# Residue replacements in a minibinder against a bacterial nucleotidyltransferase domain-containing protein

Target sequence: MARDQVPKSVKREVRKLIKALESEKIRVERVILFGSYAKGEQRRYSDIDVAIVSPDFTGIRFEDNRRLLKVKLLLNSRIETHPYTPEDFADSPFVRDEILEYGIEIV

Starting binder, 89 residues: SKETERILERYRVAVERKLKKIIADAKKRGDKKMEAFAREYLELAKLVMANKNLSAAEKLKHLINFLDDLKEMVRFAKMKRRGENPLNQ

The site on the target combined nonpolar side chains (Ile60, Phe62, Leu69, Leu73) with charged ones (Arg61, Glu63, Arg66, Lys70), mostly on helices. Asp47, Asn76 and Glu80 offered further polar contacts. The binder met this surface with its second and third helices and the loop between them.

All structures and outcomes were computed rather than measured, with each effect taken from a comparison of predicted interfaces. Every round began from the parent, the best design up to that point.

## Round 1: D69R/E72D

In the binder's third helix, Asp69 lay against target Phe62, while Glu72 touched the same ring and formed a salt bridge with target Arg61. Taken as a pair, D69R/E72D appeared to strongly disfavor predicted binding, and the parent was kept.

The variant had no reliable pose. Adding a positive charge near target Arg61 while shortening its acidic partner may have disrupted that patch, but neither replacement was tested alone.

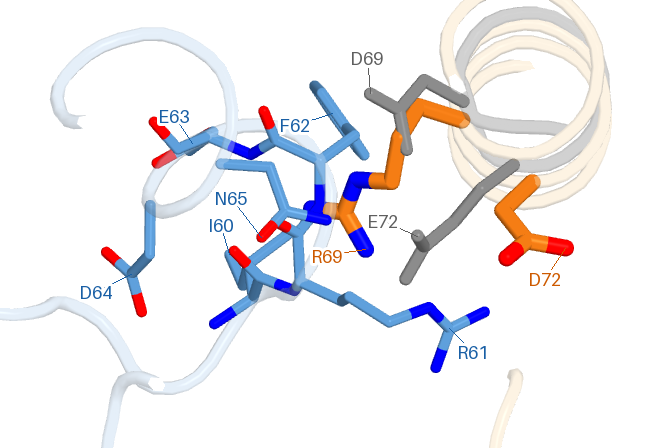
D69R/E72D laid onto the parent's pose near target Arg61, Phe62 and Asn65, with old side chains gray, new ones orange and target residues blue. Each close-up shows one of several predicted models, with close polar atoms joined by dashes; a bond that most other predictions lack is treated as absent in the text.

## Round 2: V48I/H62L

Binder Val48, in the second helix, rested on target Leu73, and binder His62, in the third, only grazed target Leu69. Relative to the parent, V48I/H62L was predicted to bind better, and both replacements were carried forward.

Ile48 kept the contact with target Leu73, and Leu62 settled against target Leu69. Binder Asn65 also gained a hydrogen bond to target Glu80. More hydrocarbon surface probably suited the target's leucines, although this round could not divide the credit.

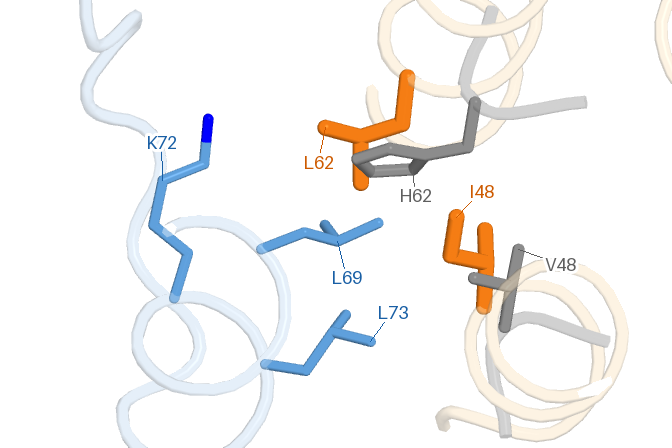
V48I/H62L beside target Leu69, Lys72 and Leu73.

## Round 3: F66P/E72D

Binder Phe66 packed against target Leu69. Binder Glu72 held its salt bridge to target Arg61 and a hydrogen bond to the backbone of target Phe62. The predicted effect of F66P/E72D on binding was a large reduction, so the parent stayed.

No dependable pose emerged. Proline lacks a backbone amide hydrogen and may have distorted the third helix, while aspartate has less reach than glutamate. Either could have contributed.

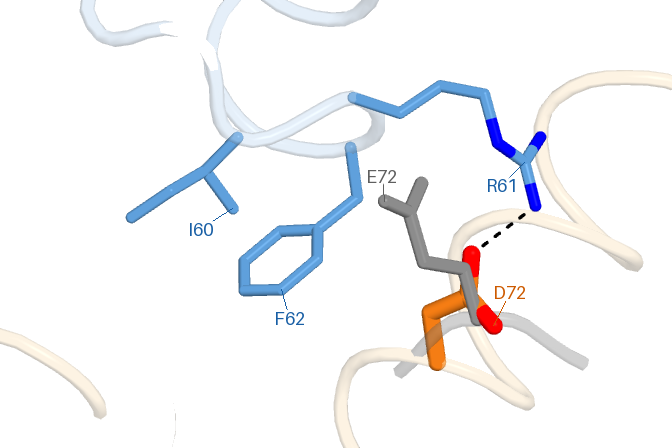
E72D, from the F66P/E72D variant, near target Ile60, Arg61 and Phe62.

## Round 4: I48V/E72K

Binder Ile48 sat on target Leu73, and binder Glu72 engaged target Arg61 and Phe62. When I48V/E72K was modeled, the complex was greatly destabilized, and the pair was dropped.

Val48 hardly reached target Leu73, and Lys72 found no stable partner. Binder Glu40 also lost its salt bridge to target Lys70. Repulsion between the new lysine and target Arg61 was a plausible cause, though the smaller valine may have shared the blame.

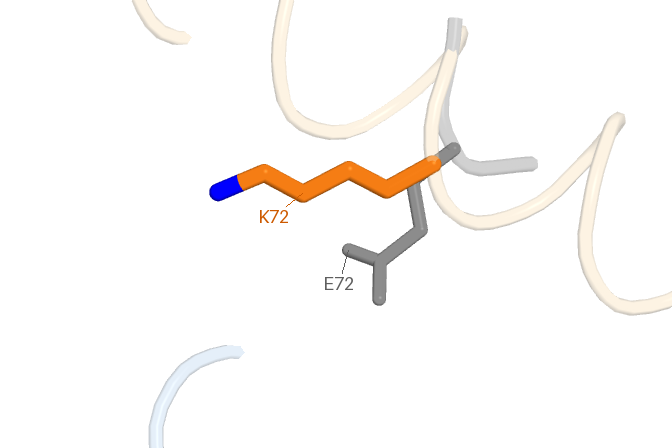
E72K, with the parent laid onto the new pose and no target residue close enough to draw.

## Round 5: L44W

Leu44, in the binder's second helix, lay against target Leu69 and Lys70. The computed change in binding for L44W was a decrease, and leucine was retained.

Trp44 spread onto target Arg66 and Leu73 as well, but binder Glu40 lost its salt bridge to target Lys70, and binder Asn53 left target Asn76. The bulky indole probably made its contacts at its neighbors' expense.

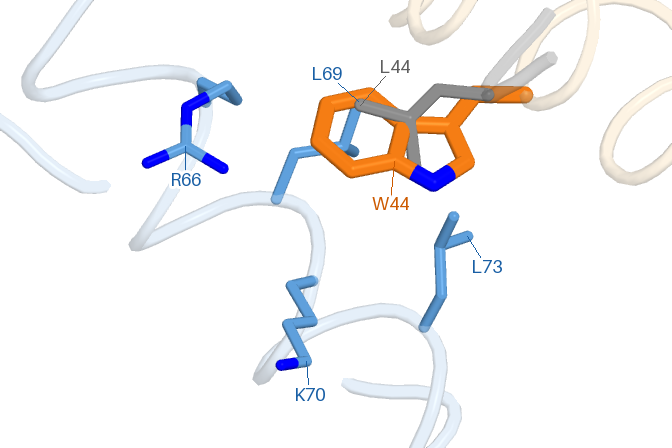
L44W among target Arg66, Leu69, Lys70 and Leu73.

## Round 6: F37L

Phe37, in the binder's second helix, touched target Phe62, Glu63 and Arg66. For the F37L variant, predicted binding improved, and it became the parent.

Leu37 touched only target Arg66, but binder Leu44 now reached that arginine too, and binder Leu54 met target Asn76. The smaller side chain may have let the helix settle differently, since its own contacts did not explain the gain.

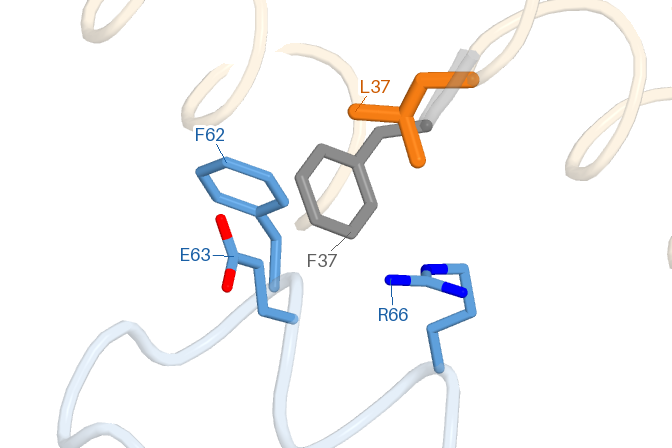
F37L beside target Phe62, Glu63 and Arg66.

## Round 7: L47E

Leu47, in the binder's second helix, only brushed target Leu73. Taken on its own, L47E appeared neutral for predicted binding, and the parent was unchanged.

Glu47 made similarly marginal contact. The position probably lay far enough toward solvent to tolerate a charge.

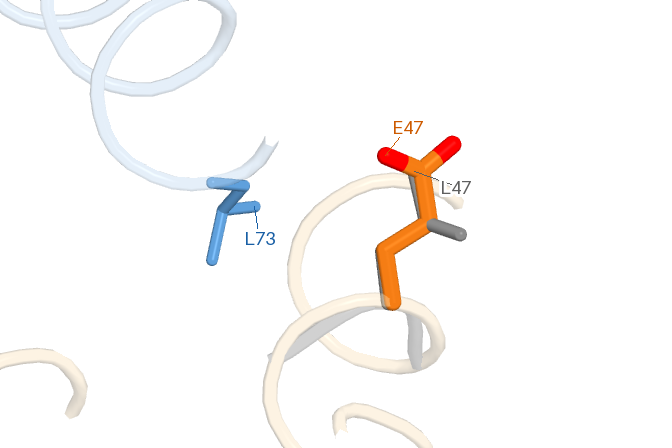
L47E near target Leu73.

## Round 8: I48V

Binder Ile48 spanned target Leu69 and Leu73 in this parent. Relative to that design, I48V was predicted to bind worse, so isoleucine stayed.

Val48 kept target Leu73 but lost Leu69. This isolated replacement suggested that isoleucine's extra carbon helped fill the space beside the target's leucines.

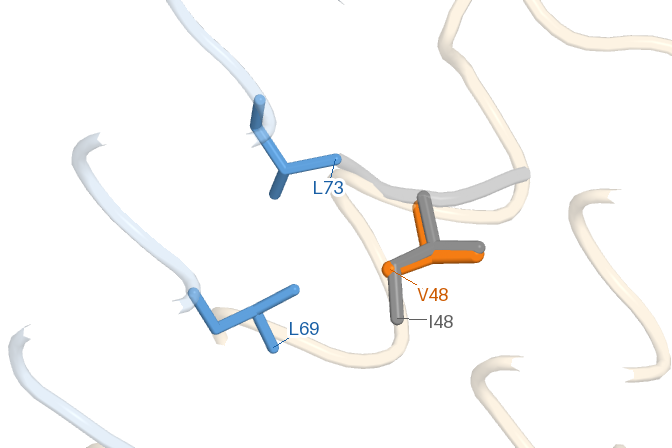
I48V beside target Leu69 and Leu73.

## Round 9: Y41S

Tyr41, in the binder's second helix, hydrogen-bonded to the backbone of target Phe62 and leaned on target Arg66. The predicted effect of Y41S on binding was neutral, and it was not adopted in this round.

Ser41 lay against target Phe62, as did binder Phe66, and binder Lys61 gained a salt bridge to target Glu80. Meanwhile, binder Glu40 lost its bridge to target Lys70, and binder Ile48 left target Leu73. The gains and losses seemingly canceled.

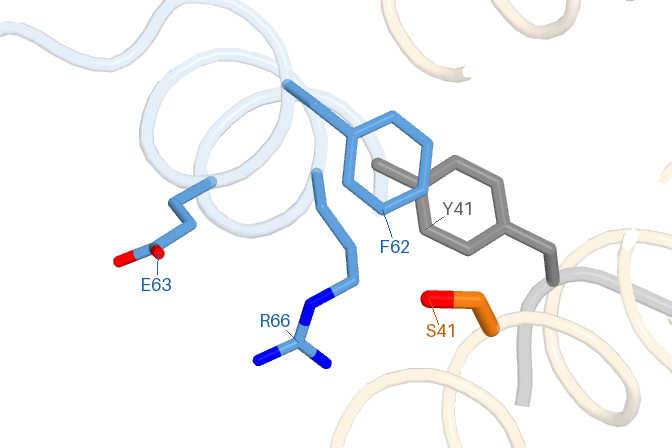
Y41S beside target Phe62, Glu63 and Arg66.

## Round 10: Y41S/L47E

Binder Tyr41 still contacted target Arg66 and the backbone of target Phe62, while binder Leu47 skimmed target Leu73. When Y41S/L47E was modeled, the complex was stabilized, and both replacements entered the parent.

Ser41 again met target Phe62, and Glu47 had no lasting contact. The rearrangement resembled that of round 9, with an added backbone hydrogen bond from binder Asn53 to target Arg78. That bond may have helped, but the contacts did not fully explain why individually neutral replacements gained together.

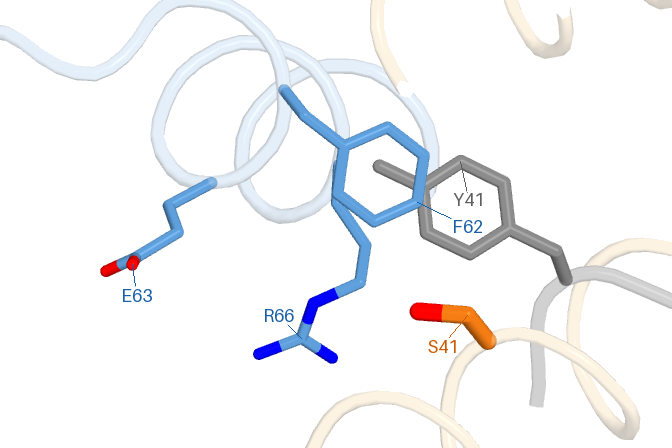
Y41S, from the Y41S/L47E variant, beside target Phe62, Glu63 and Arg66.

## Round 11: D68L

Asp68, in the binder's third helix, had only a glancing contact with target Arg61. The computed change in binding for D68L was negligible, and the parent was kept.

Leu68 made no consistent contact with the target. Unlike the nearby binder Asp69, this acid probably contributed little to holding target Arg61.

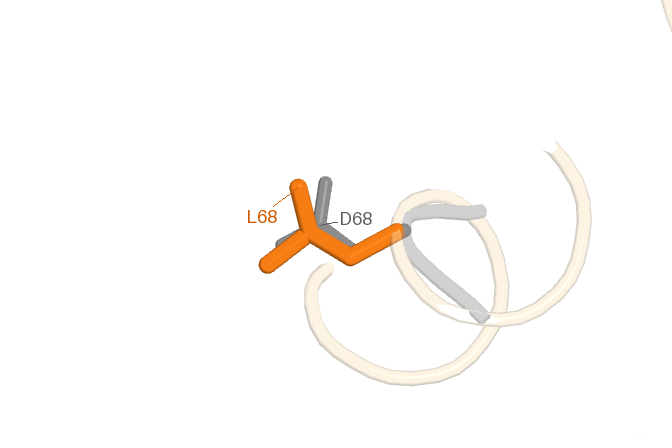
D68L, with no target residue close enough to draw.

## Round 12: L44Q

Binder Leu44 nestled among target Arg66, Leu69 and Lys70. For the L44Q variant, predicted binding deteriorated, and the replacement was discarded.

Gln44 still touched target Leu69 and hydrogen-bonded to the backbone of target Arg66, but binder Asp69 lost its salt bridge to target Arg61. A polar amide was probably a poor substitute for leucine against the hydrocarbon stems of arginine and lysine.

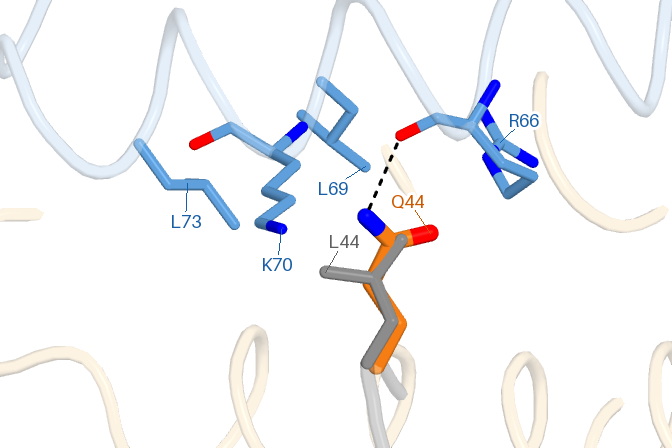
L44Q among target Arg66, Leu69, Lys70 and Leu73.

## Round 13: L44P

The parent's Leu44 again started in contact with target Arg66, Leu69 and Lys70. Taken on its own, L44P appeared to strongly disfavor predicted binding, and leucine remained.

Pro44 reached only target Arg66, which binder Leu37 no longer touched. Proline probably both underfilled the space and disturbed the second helix. Together with the tryptophan and glutamine results, this pointed to a medium-sized, nonpolar, helix-friendly residue here.

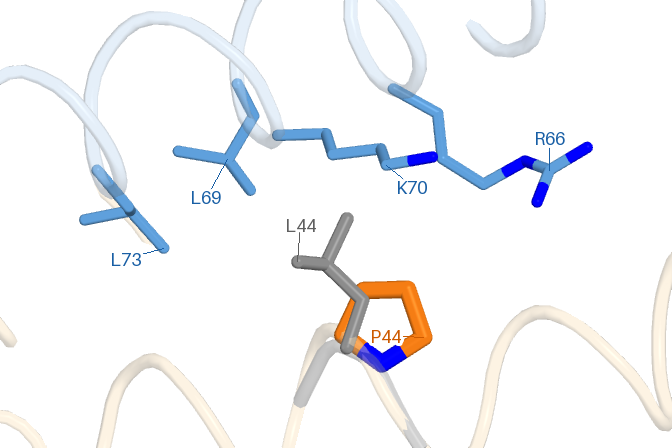
L44P among target Arg66, Leu69, Lys70 and Leu73.

## Round 14: M73W

Met73, in the binder's third helix, touched target Ile60 and Phe62. Relative to the parent, M73W was predicted to bind better, and it was carried forward.

Trp73 contacted target Phe62 alone, while binder Glu72 gained packing against target Arg61. The broad, rigid indole probably covered the target's aromatic ring better than flexible methionine had.

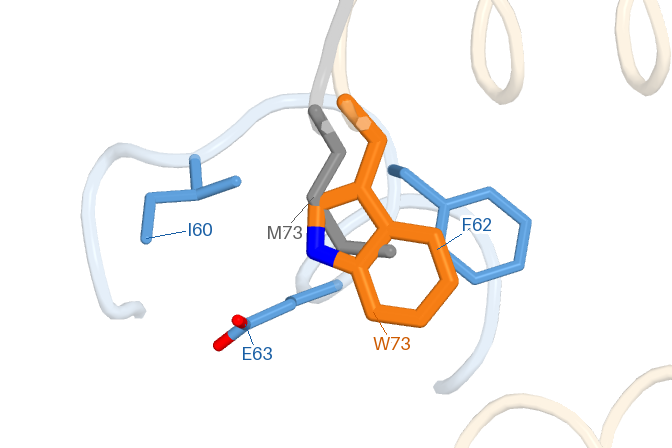
M73W beside target Ile60, Phe62 and Glu63.

## Round 15: L37F/N53V

Binder Leu37 rested on target Glu63 and Arg66, and Asn53, in the binder's loop, on target Asn76. The predicted effect of L37F/N53V on binding was neutral, so the parent stood.

Phe37 added target Phe62 to its contacts, and Val53 stayed against target Asn76. Binder Asn51 gained a hydrogen bond to that asparagine, while binder Glu72 lost its packing on target Arg61. Valine may have offset a cost of phenylalanine, or leucine's earlier advantage may have depended on its surroundings.

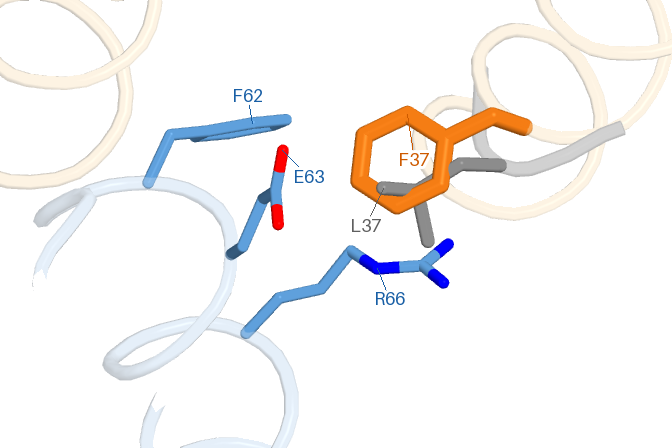
L37F, from the L37F/N53V variant, beside target Phe62, Glu63 and Arg66.

## Round 16: L37A/S41T

Binder Leu37 lay on target Glu63 and Arg66, and binder Ser41 on target Phe62. When L37A/S41T was modeled, the complex was greatly destabilized, and neither replacement was kept.

Ala37 scarcely reached target Arg66, while Thr41 still met target Phe62. Binder Ile48 and Phe66 lost their contacts with target Leu69 and Phe62, respectively. A gap left by alanine, crowding by branched threonine, or both could have unseated the binder.

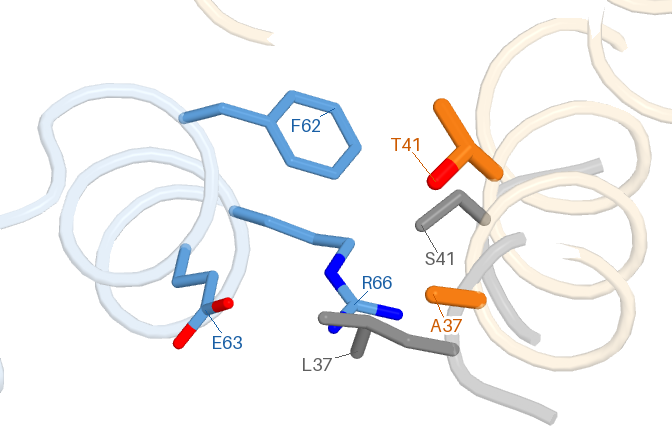
L37A/S41T beside target Phe62, Glu63 and Arg66.

## The final design and what the target favors

The best design came from round 14 and carried F37L/Y41S/L47E/V48I/H62L/M73W. It had a confidently modeled interface and was predicted to bind far better than the starting design.

Final binder: SKETERILERYRVAVERKLKKIIADAKKRGDKKMEALARESLELAKEIMANKNLSAAEKLKLLINFLDDLKEWVRFAKMKRRGENPLNQ

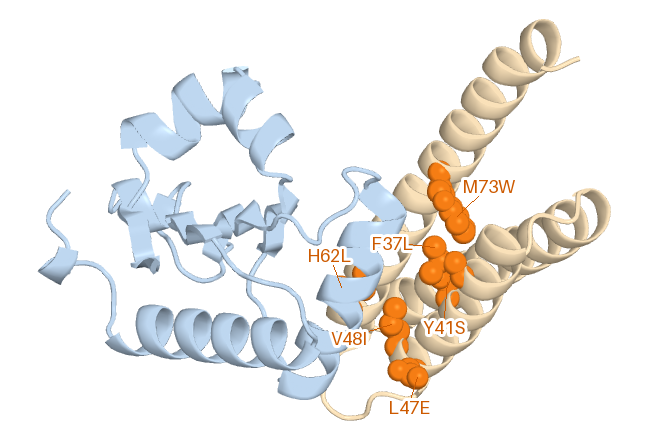
The whole final complex, with the target pale blue, the binder pale orange and the side chains that differ from the start as orange spheres.

The predictions favored nonpolar cover for target Phe62 and Leu69. Binder Phe66, Leu70 and Trp73 gathered around Phe62, with binder Phe76 on neighboring Ile60, while binder Leu44, Ile48, Leu62 and Phe66 surrounded Leu69. Size mattered: tryptophan suited binder position 73, leucine position 44 and isoleucine position 48. Leucine at binder position 37 covered target Arg66, and Ser41 was favored only together with Glu47. Binder position 68 appeared tolerant.

The favored design also paired opposite charges: binder Asp69 and Glu72 with target Arg61, binder Glu40 with target Arg66, and binder Lys61 with target Asp47 and Glu80. Every variant that changed binder Glu72 was predicted to bind far worse, although each carried a second replacement. The predictions argued against proline in the contacting helices, bulky or polar residues at binder position 44, and valine at position 48. Less certainly, they argued against alanine at binder position 37 with threonine at 41, and against positive charge facing target Arg61.